Mutating a nanobody against a type IV pilin

The starting design is a 117-residue nanobody that sits across strands and neighbouring loops of its target, a type IV pilin protein from Moraxellaceae. All structures and binding outcomes here are computed, and none is measured.

Target: MIVVAILGVLAAIAYPSYQRYVIKTKRADMMVEMQQISSKIEANKTTYRRYDRIPLNTIFTNTVSGTGTTFPNSGTPIYNITITPSSGTTLGGEQWTLTAKPIVGGKMASDGDLTLNHRGVKCRTTITPCTGNNWN

Starting nanobody: QVQLQESGGGLVQPGGSLRLSCAASGSISSLFAIGWYRQAPGKQRELVAAIYANGVTTYADSVKGRFTISRDNAKNTVYLQMNSLKPEDTAVYYCTAESPTYPGPYWGQGTQVTVSS

Folding the sequences together gives this model.
């Protein structure tokens, strides 16, 4: 009786904390990928000399219709990744914004969208205002 | 812009089968995800099944082993084969899709599935 009660109390405390930790970890993984995409944009700017000539398939892994991708690239996706502006299958210009949107009904569905723009400004749509350059 | 039209709903006895179809106005191979949600009266909309661009499928625990999602890219159609139907499967079933060219999910109008004797 006492052992079952103690395990019940420990589980009630530990499970919500574990869920928050998993969410924060998955968000952080997405943030790392978004920063890597930003670095790929700048590397490809050197090759293509103009942002509006950079093919999206050079900055995204396994593009969907040549315009966006999912994360992770293998297994069940948890985010959809897009970039604006775009022109067909190329980046549309220098003033870009990456958006990672949680997949509807997925584990991150209530966590909000993540954005990273060309100036390095970071936002999460559940955190307002987006002036603190904060994804957490 | 993608438009989604569901079909195949109806009344069926417990233990029976239905196949729902979702016809898309555009290429389904260009979508991040396409799948099915359902909403029973007085309940929240819940995920039933989805198929993602990378071919991975997912199912709600309540339907695993009974429902199968599949796609036909040539026909731009996604199917939900529903076997061993139970009264608790009674709901409006919605096709939904997520696209790289539009920030919000697309929703169909829904098709009613009723399981009763």

Numbering is sequential along each chain, not by an antibody scheme. The nanobody's CDR1 loop rests Phe32 on the target's Val64, Gly68, Thr69, Thr70, Asn80 and Thr82. CDR2 reaches the target's Val64, Gly75 to Pro77 and Ile103, while CDR3 and framework Tyr37 gather around the target's Val104. Each design mutates the nanobody and is compared with the parent sequence, the best so far.

Problem: Is predicted binding lower or higher after Ser30 to Ala and Asn54 to Ser?

Solution: Much lower. In the parent, Ser30 only grazes the target, while Asn54 hydrogen-bonds to the backbone of the target's Gly75. A shorter serine may miss that bond, but the design has no reliable pose to check.

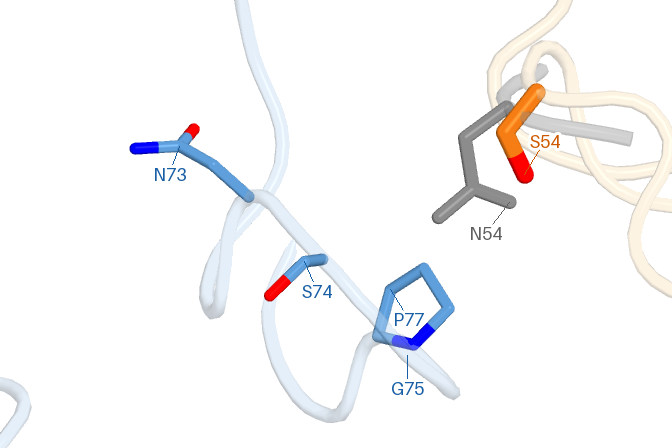
Asn54 to Ser overlaid on the parent's pose near the target's Ser74 and Gly75, with the old side chain gray, the new orange and target residues blue. Dashes in these pictures mark polar contacts in a single prediction; a bond that most other predictions lack is treated as absent in the text.

Problem: I need a binder at least as good as the parent sequence. Does Phe32 to Leu with Ala53 to Ser clear that bar?

Solution: No, it is predicted to fall far short, with no dependable placement. Leucine lacks the flat ring that Phe32 spreads over the target, and serine adds polarity where Ala53 meets the target's Val64. Either could be costly.

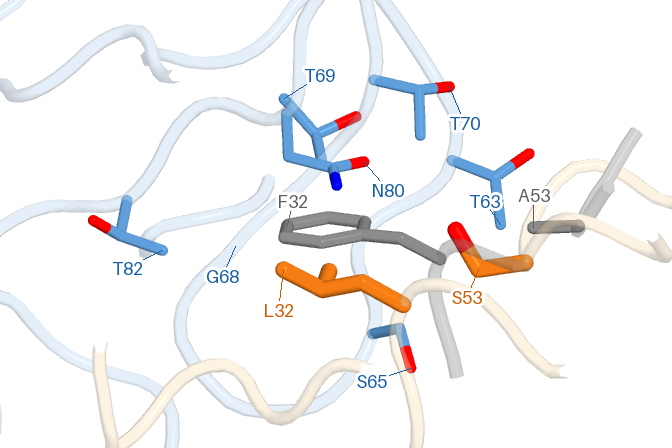
Phe32 to Leu and Ala53 to Ser near the target's Gly68, Thr70 and Asn80.

Problem: What do Tyr52 to Arg and Pro105 to Phe do to the interaction?

Solution: They are predicted to loosen it greatly. Tyr52 lies against the target's Thr76, Pro77 and Ile103, and Pro105 against the target's Val104. Charge and extra bulk may suit these largely nonpolar contacts poorly.

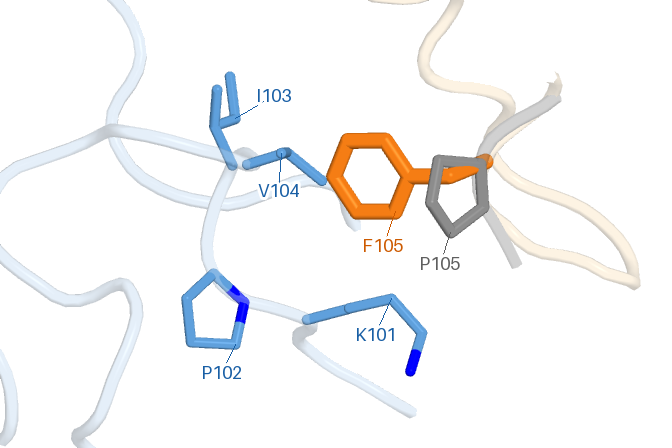
Pro105 to Phe overlaid on the parent's pose near the target's Ile103 and Val104.

Problem: Might Phe32 to Tyr with Pro105 to Ile be expected to bind more poorly?

Solution: Yes, far poorer binding is expected, and the pose becomes uncertain. Tyrosine keeps the ring but adds a hydroxyl that may not fit. Isoleucine stays nonpolar beside the target's Val104 but gives up proline's backbone constraint.

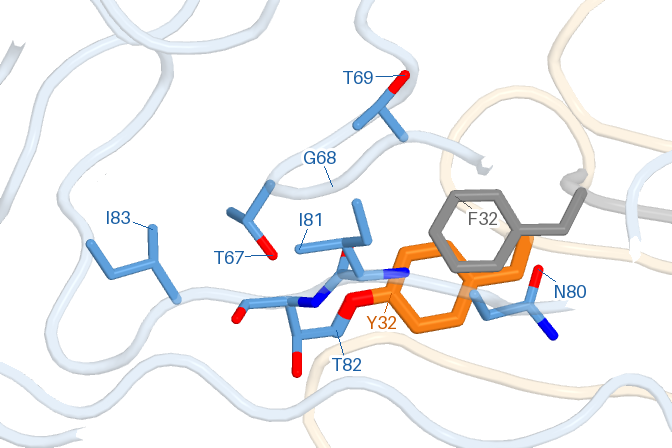
Phe32 to Tyr near the target's Gly68, Asn80 and Thr82.

Problem: Do Pro100 to Ser and Pro105 to Arg reduce affinity?

Solution: Yes, predicted affinity drops sharply. Pro100 only brushes the target around Val64, while Pro105 packs against the target's Val104. Removing both prolines may leave CDR3 too flexible.

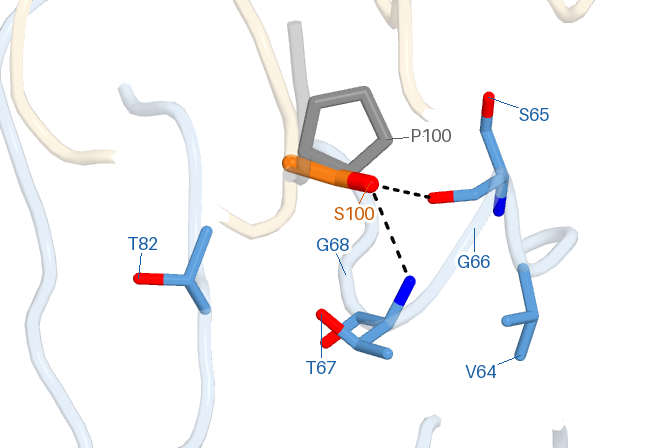
Pro100 to Ser near the target's Val64, Thr67 and Gly68.

Problem: Is Phe32 to Val with Val56 to Thr predicted to improve on the parent sequence?

Solution: No, it is a large step backward, without a trustworthy pose. Valine probably covers too little of the patch under Phe32. Threonine keeps the shape of Val56 but brings a hydroxyl to its contact with the target's Gly75 and Thr76.

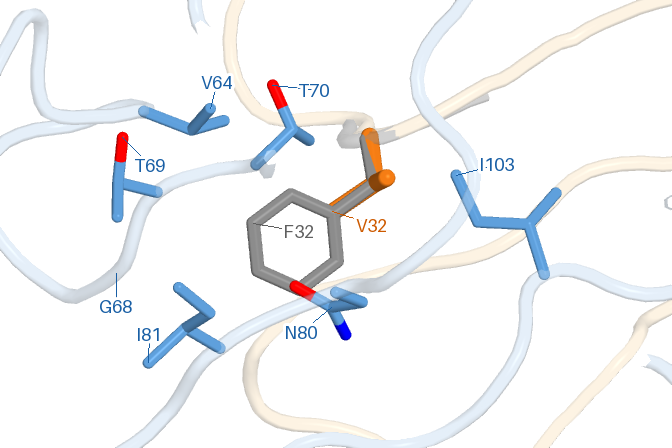
Phe32 to Val near the target's Val64, Thr70 and Asn80.

Problem: Is predicted binding lower or higher after Ser30 to Asp and Pro103 to Trp?

Solution: Neither; it is essentially the same. Both original residues barely reach the target. Asp30 now packs against the target's Ser65, and the broad Trp103 against the target's Thr82, Thr99 and Lys101. These edge positions seem to have room, but the added contact brings no clear gain, so the parent stays.

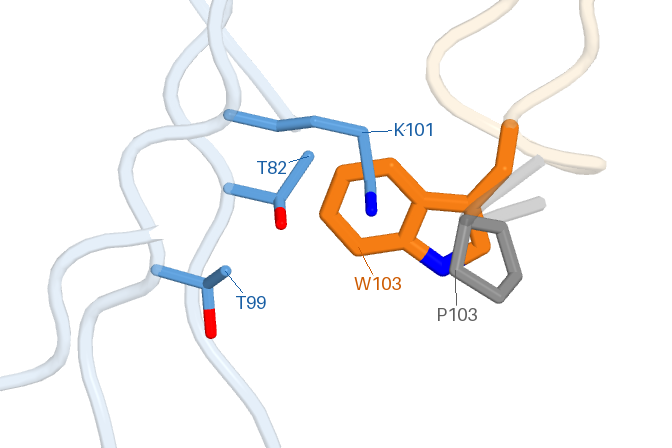
Pro103 to Trp near the target's Thr82, Thr99 and Lys101.

Problem: Does Pro100 to Asp with Pro103 to Glu at least match the parent sequence?

Solution: No, it is predicted to fall well below it. Both prolines touch the target lightly. Glutamate might pair with the target's Lys101, but no convincing pose emerges, perhaps because two charges replace two loop-stiffening residues.

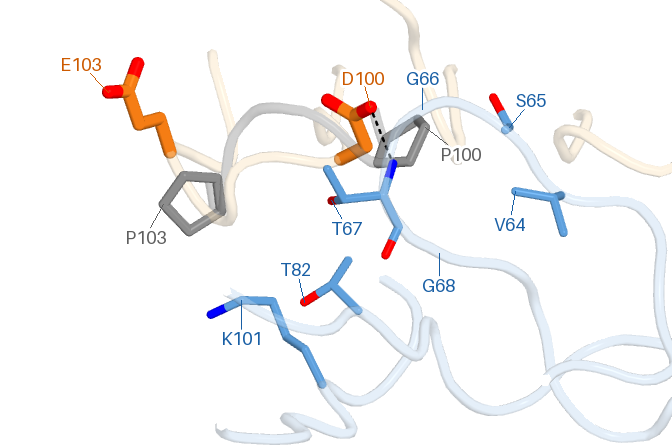
Pro100 to Asp and Pro103 to Glu near the target's Val64, Thr82 and Lys101.

Problem: What do Tyr52 to Arg and Pro100 to Leu do to the interaction?

Solution: They loosen it severely in the prediction. Arginine again replaces the ring against the target's Pro77 and Ile103. That makes it a suspect, though leucine could also reshape CDR3.

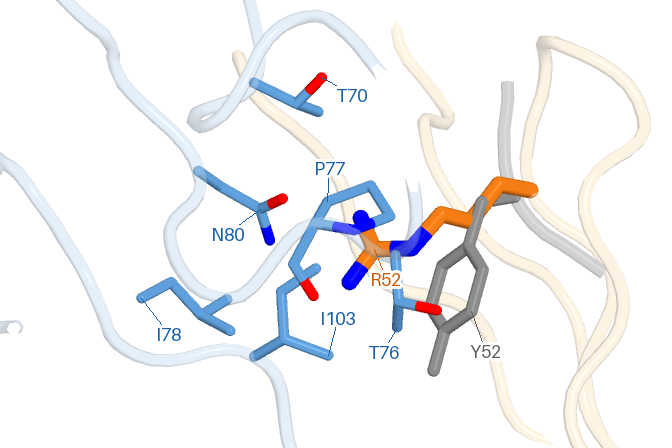
Tyr52 to Arg overlaid on the parent's pose near the target's Thr76, Pro77 and Ile103.

Problem: Might Phe32 to Tyr with Glu98 to Tyr bind more poorly?

Solution: Yes, much weaker binding is expected, with no clear docking position. Glu98 hydrogen-bonds to the target's Asn80 and Val104 backbone. A bulky tyrosine is unlikely to reproduce those bonds, and Tyr32 may add crowding nearby.

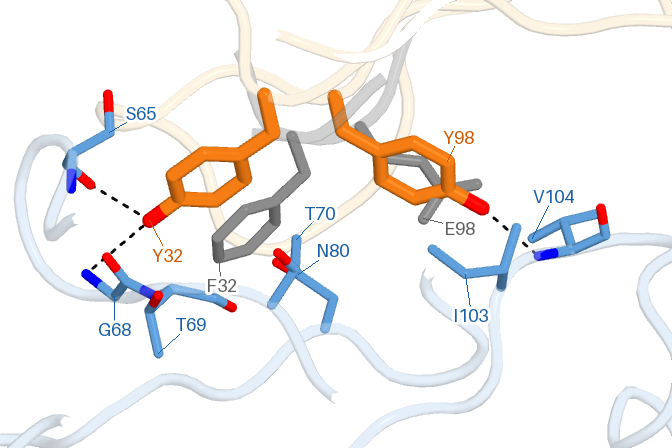
Phe32 to Tyr and Glu98 to Tyr near the target's Asn80, Ile103 and Val104.

Problem: Do Ser30 to Ala and Ala33 to Ser reduce affinity?

Solution: No, they raise predicted affinity, and both carry forward into the new parent sequence. Residue 30 still just grazes the target's Val64 and Ser65, and residue 33 makes no lasting target contact either way. These contacts do not explain the gain.

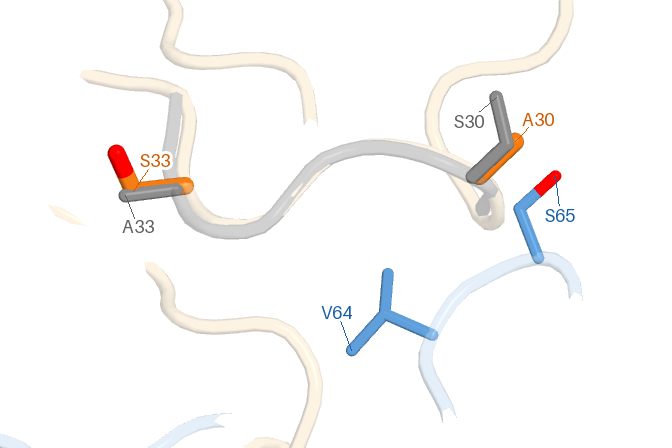
Ser30 to Ala and Ala33 to Ser, with the target's Val64 and Ser65.

Problem: Is Phe32 to Ser with Pro100 to Asp predicted to improve on the new parent?

Solution: No, it is a major setback. Serine removes the ring, and aspartate puts a charge where Pro100 now packs against the target's Val64. Lost nonpolar contact may be why no pose is dependable.

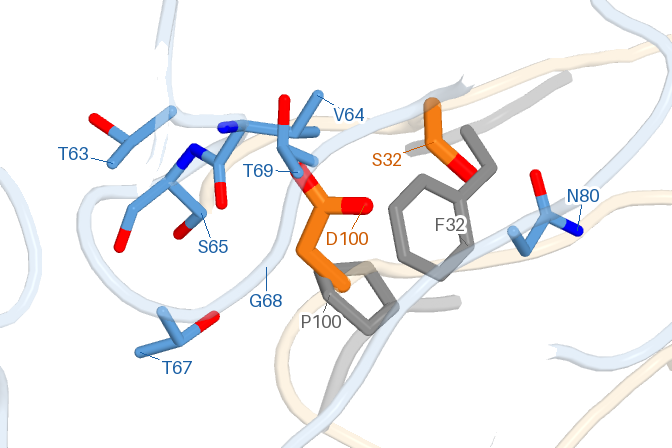
Phe32 to Ser and Pro100 to Asp overlaid on the parent's pose near the target's Val64, Gly68 and Asn80.

Problem: Is predicted binding lower or higher after Ile34 to Val and Ala53 to Arg?

Solution: Far lower. Arg53 packs against the target's Val64 as alanine does, and neither residue at 34 holds a target contact. The contacts leave the loss unexplained, though valine might weaken the nanobody's internal packing.

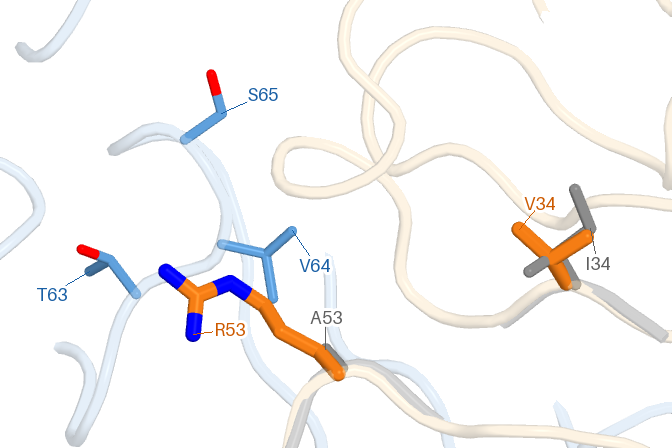
Ala53 to Arg and Ile34 to Val, with the target's Thr63, Val64 and Ser65.

Problem: Does Ala53 to Arg with Val56 to Gly at least equal the parent sequence?

Solution: No, it is predicted to miss by a wide margin, and its placement is uncertain. Glycine removes the side chain resting on the target's Gly75 and Thr76, possibly loosening CDR2 just as it takes on a long arginine.

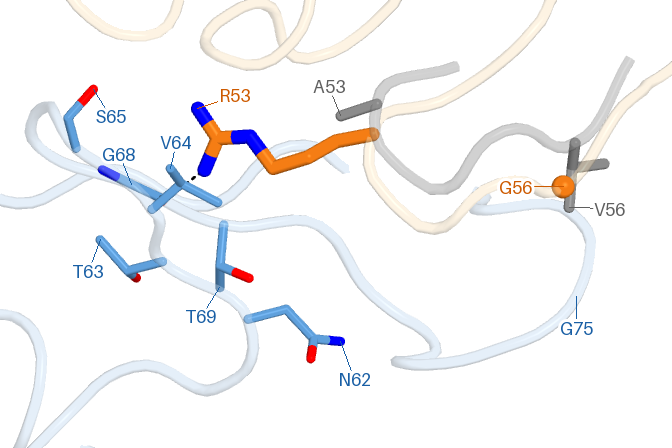
Ala53 to Arg and Val56 to Gly near the target's Val64 and Gly75.

Problem: What do Tyr52 to Asp and Val56 to Pro do to the interaction?

Solution: They are predicted to weaken it drastically. Short, charged aspartate is a poor substitute for a ring against the target's Pro77 and Ile103, and proline may distort the backbone beside the target's Gly75.

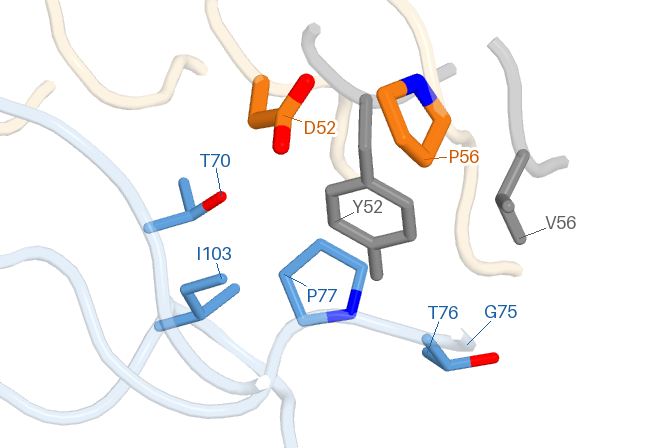
Tyr52 to Asp and Val56 to Pro near the target's Gly75, Pro77 and Ile103.

Problem: Might Ala53 to Arg with Asn54 to Ser bind more poorly?

Solution: No, it is expected to bind better, and it becomes the parent sequence. Arg53 keeps the contact with the target's Val64, Ser54 gives up the bond to the target's Gly75, and the pose shifts. Ala30 gains a backbone hydrogen bond to the target's Ser65, and Glu98 now packs against the target's Lys101. Tyr52 leaves the target's Thr76 and bonds to its Val104 backbone, while Tyr37 loses its bonds to the target's Val104 and Gly105. Both mutations appear in poorer designs too, so the gain probably depends on their combination and background.

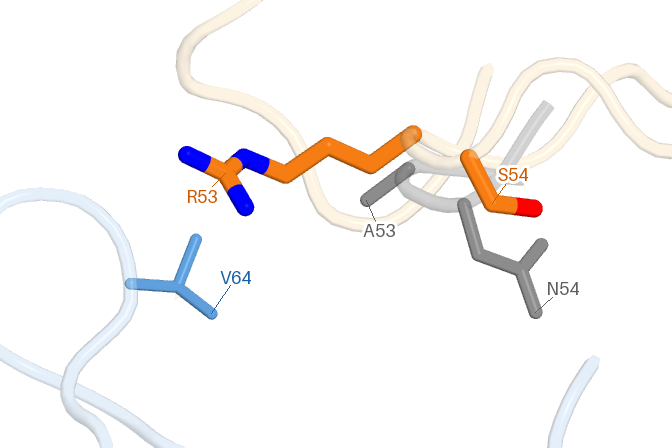
Asn54 to Ser and Ala53 to Arg with the target's Val64, the earlier nanobody overlaid on this design's pose.

Problem: Do Ala30 to Ser and Thr58 to Asp reduce affinity?

Solution: Yes, predicted affinity falls steeply, leaving no reliable pose. Serine could in principle keep the backbone bond that Ala30 makes to the target's Ser65. Thr58 skims the target's Val104 and Gly105, where a negative charge may be unwelcome, but the two effects cannot be separated.

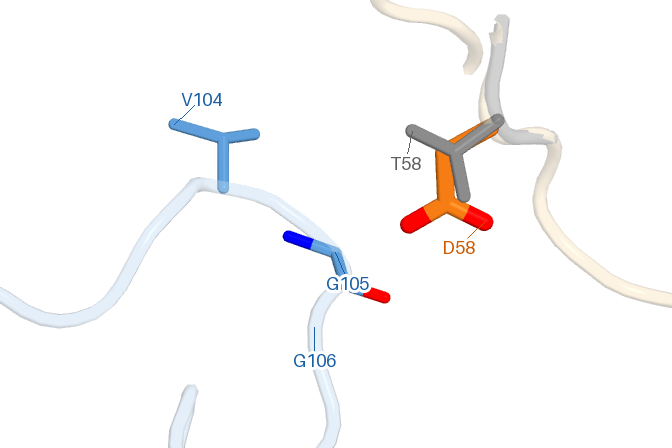
Thr58 to Asp overlaid on the parent's pose near the target's Val104, Gly105 and Gly106.

The best design overall carries Ser30 to Ala, Ala33 to Ser, Ala53 to Arg and Asn54 to Ser. It is predicted to bind far better than the starting design, with a confidently modelled interface.

Final nanobody: QVQLQESGGGLVQPGGSLRLSCAASGSISALFSIGWYRQAPGKQRELVAAIYRSGVTTYADSVKGRFTISRDNAKNTVYLQMNSLKPEDTAVYYCTAESPTYPGPYWGQGTQVTVSS

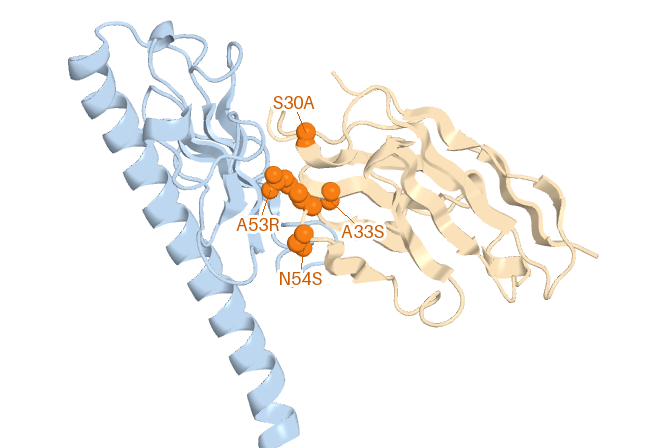
The whole final complex, with the target pale blue, the nanobody pale orange and side chains that differ from the start as orange spheres.

Because mutations come in pairs, lessons about single positions are inferences. The predictions favor Phe32's plain aromatic ring on the target patch spanning Val64, Gly68 to Thr70, Asn80 and Thr82. They favor surrounding the target's Val104 with Tyr37, Leu47, Glu98 and Tyr52, whose ring also covers the target's Ile103, while Glu98 lies against the target's Lys101. Arg53 and Pro100 pack against the target's Val64, and small Ala30 bonds through its backbone to the target's Ser65. Ser33 and Ser54 are favored alongside Ala30 and Arg53, despite making no lasting target contact.

The predictions disfavor designs that replace Phe32, Glu98, Val56, Pro100 or Pro105, or put a charge at 52 or 58. The nanobody's position 103 appears to tolerate bulk, but extra contact alone does not bring better predicted binding.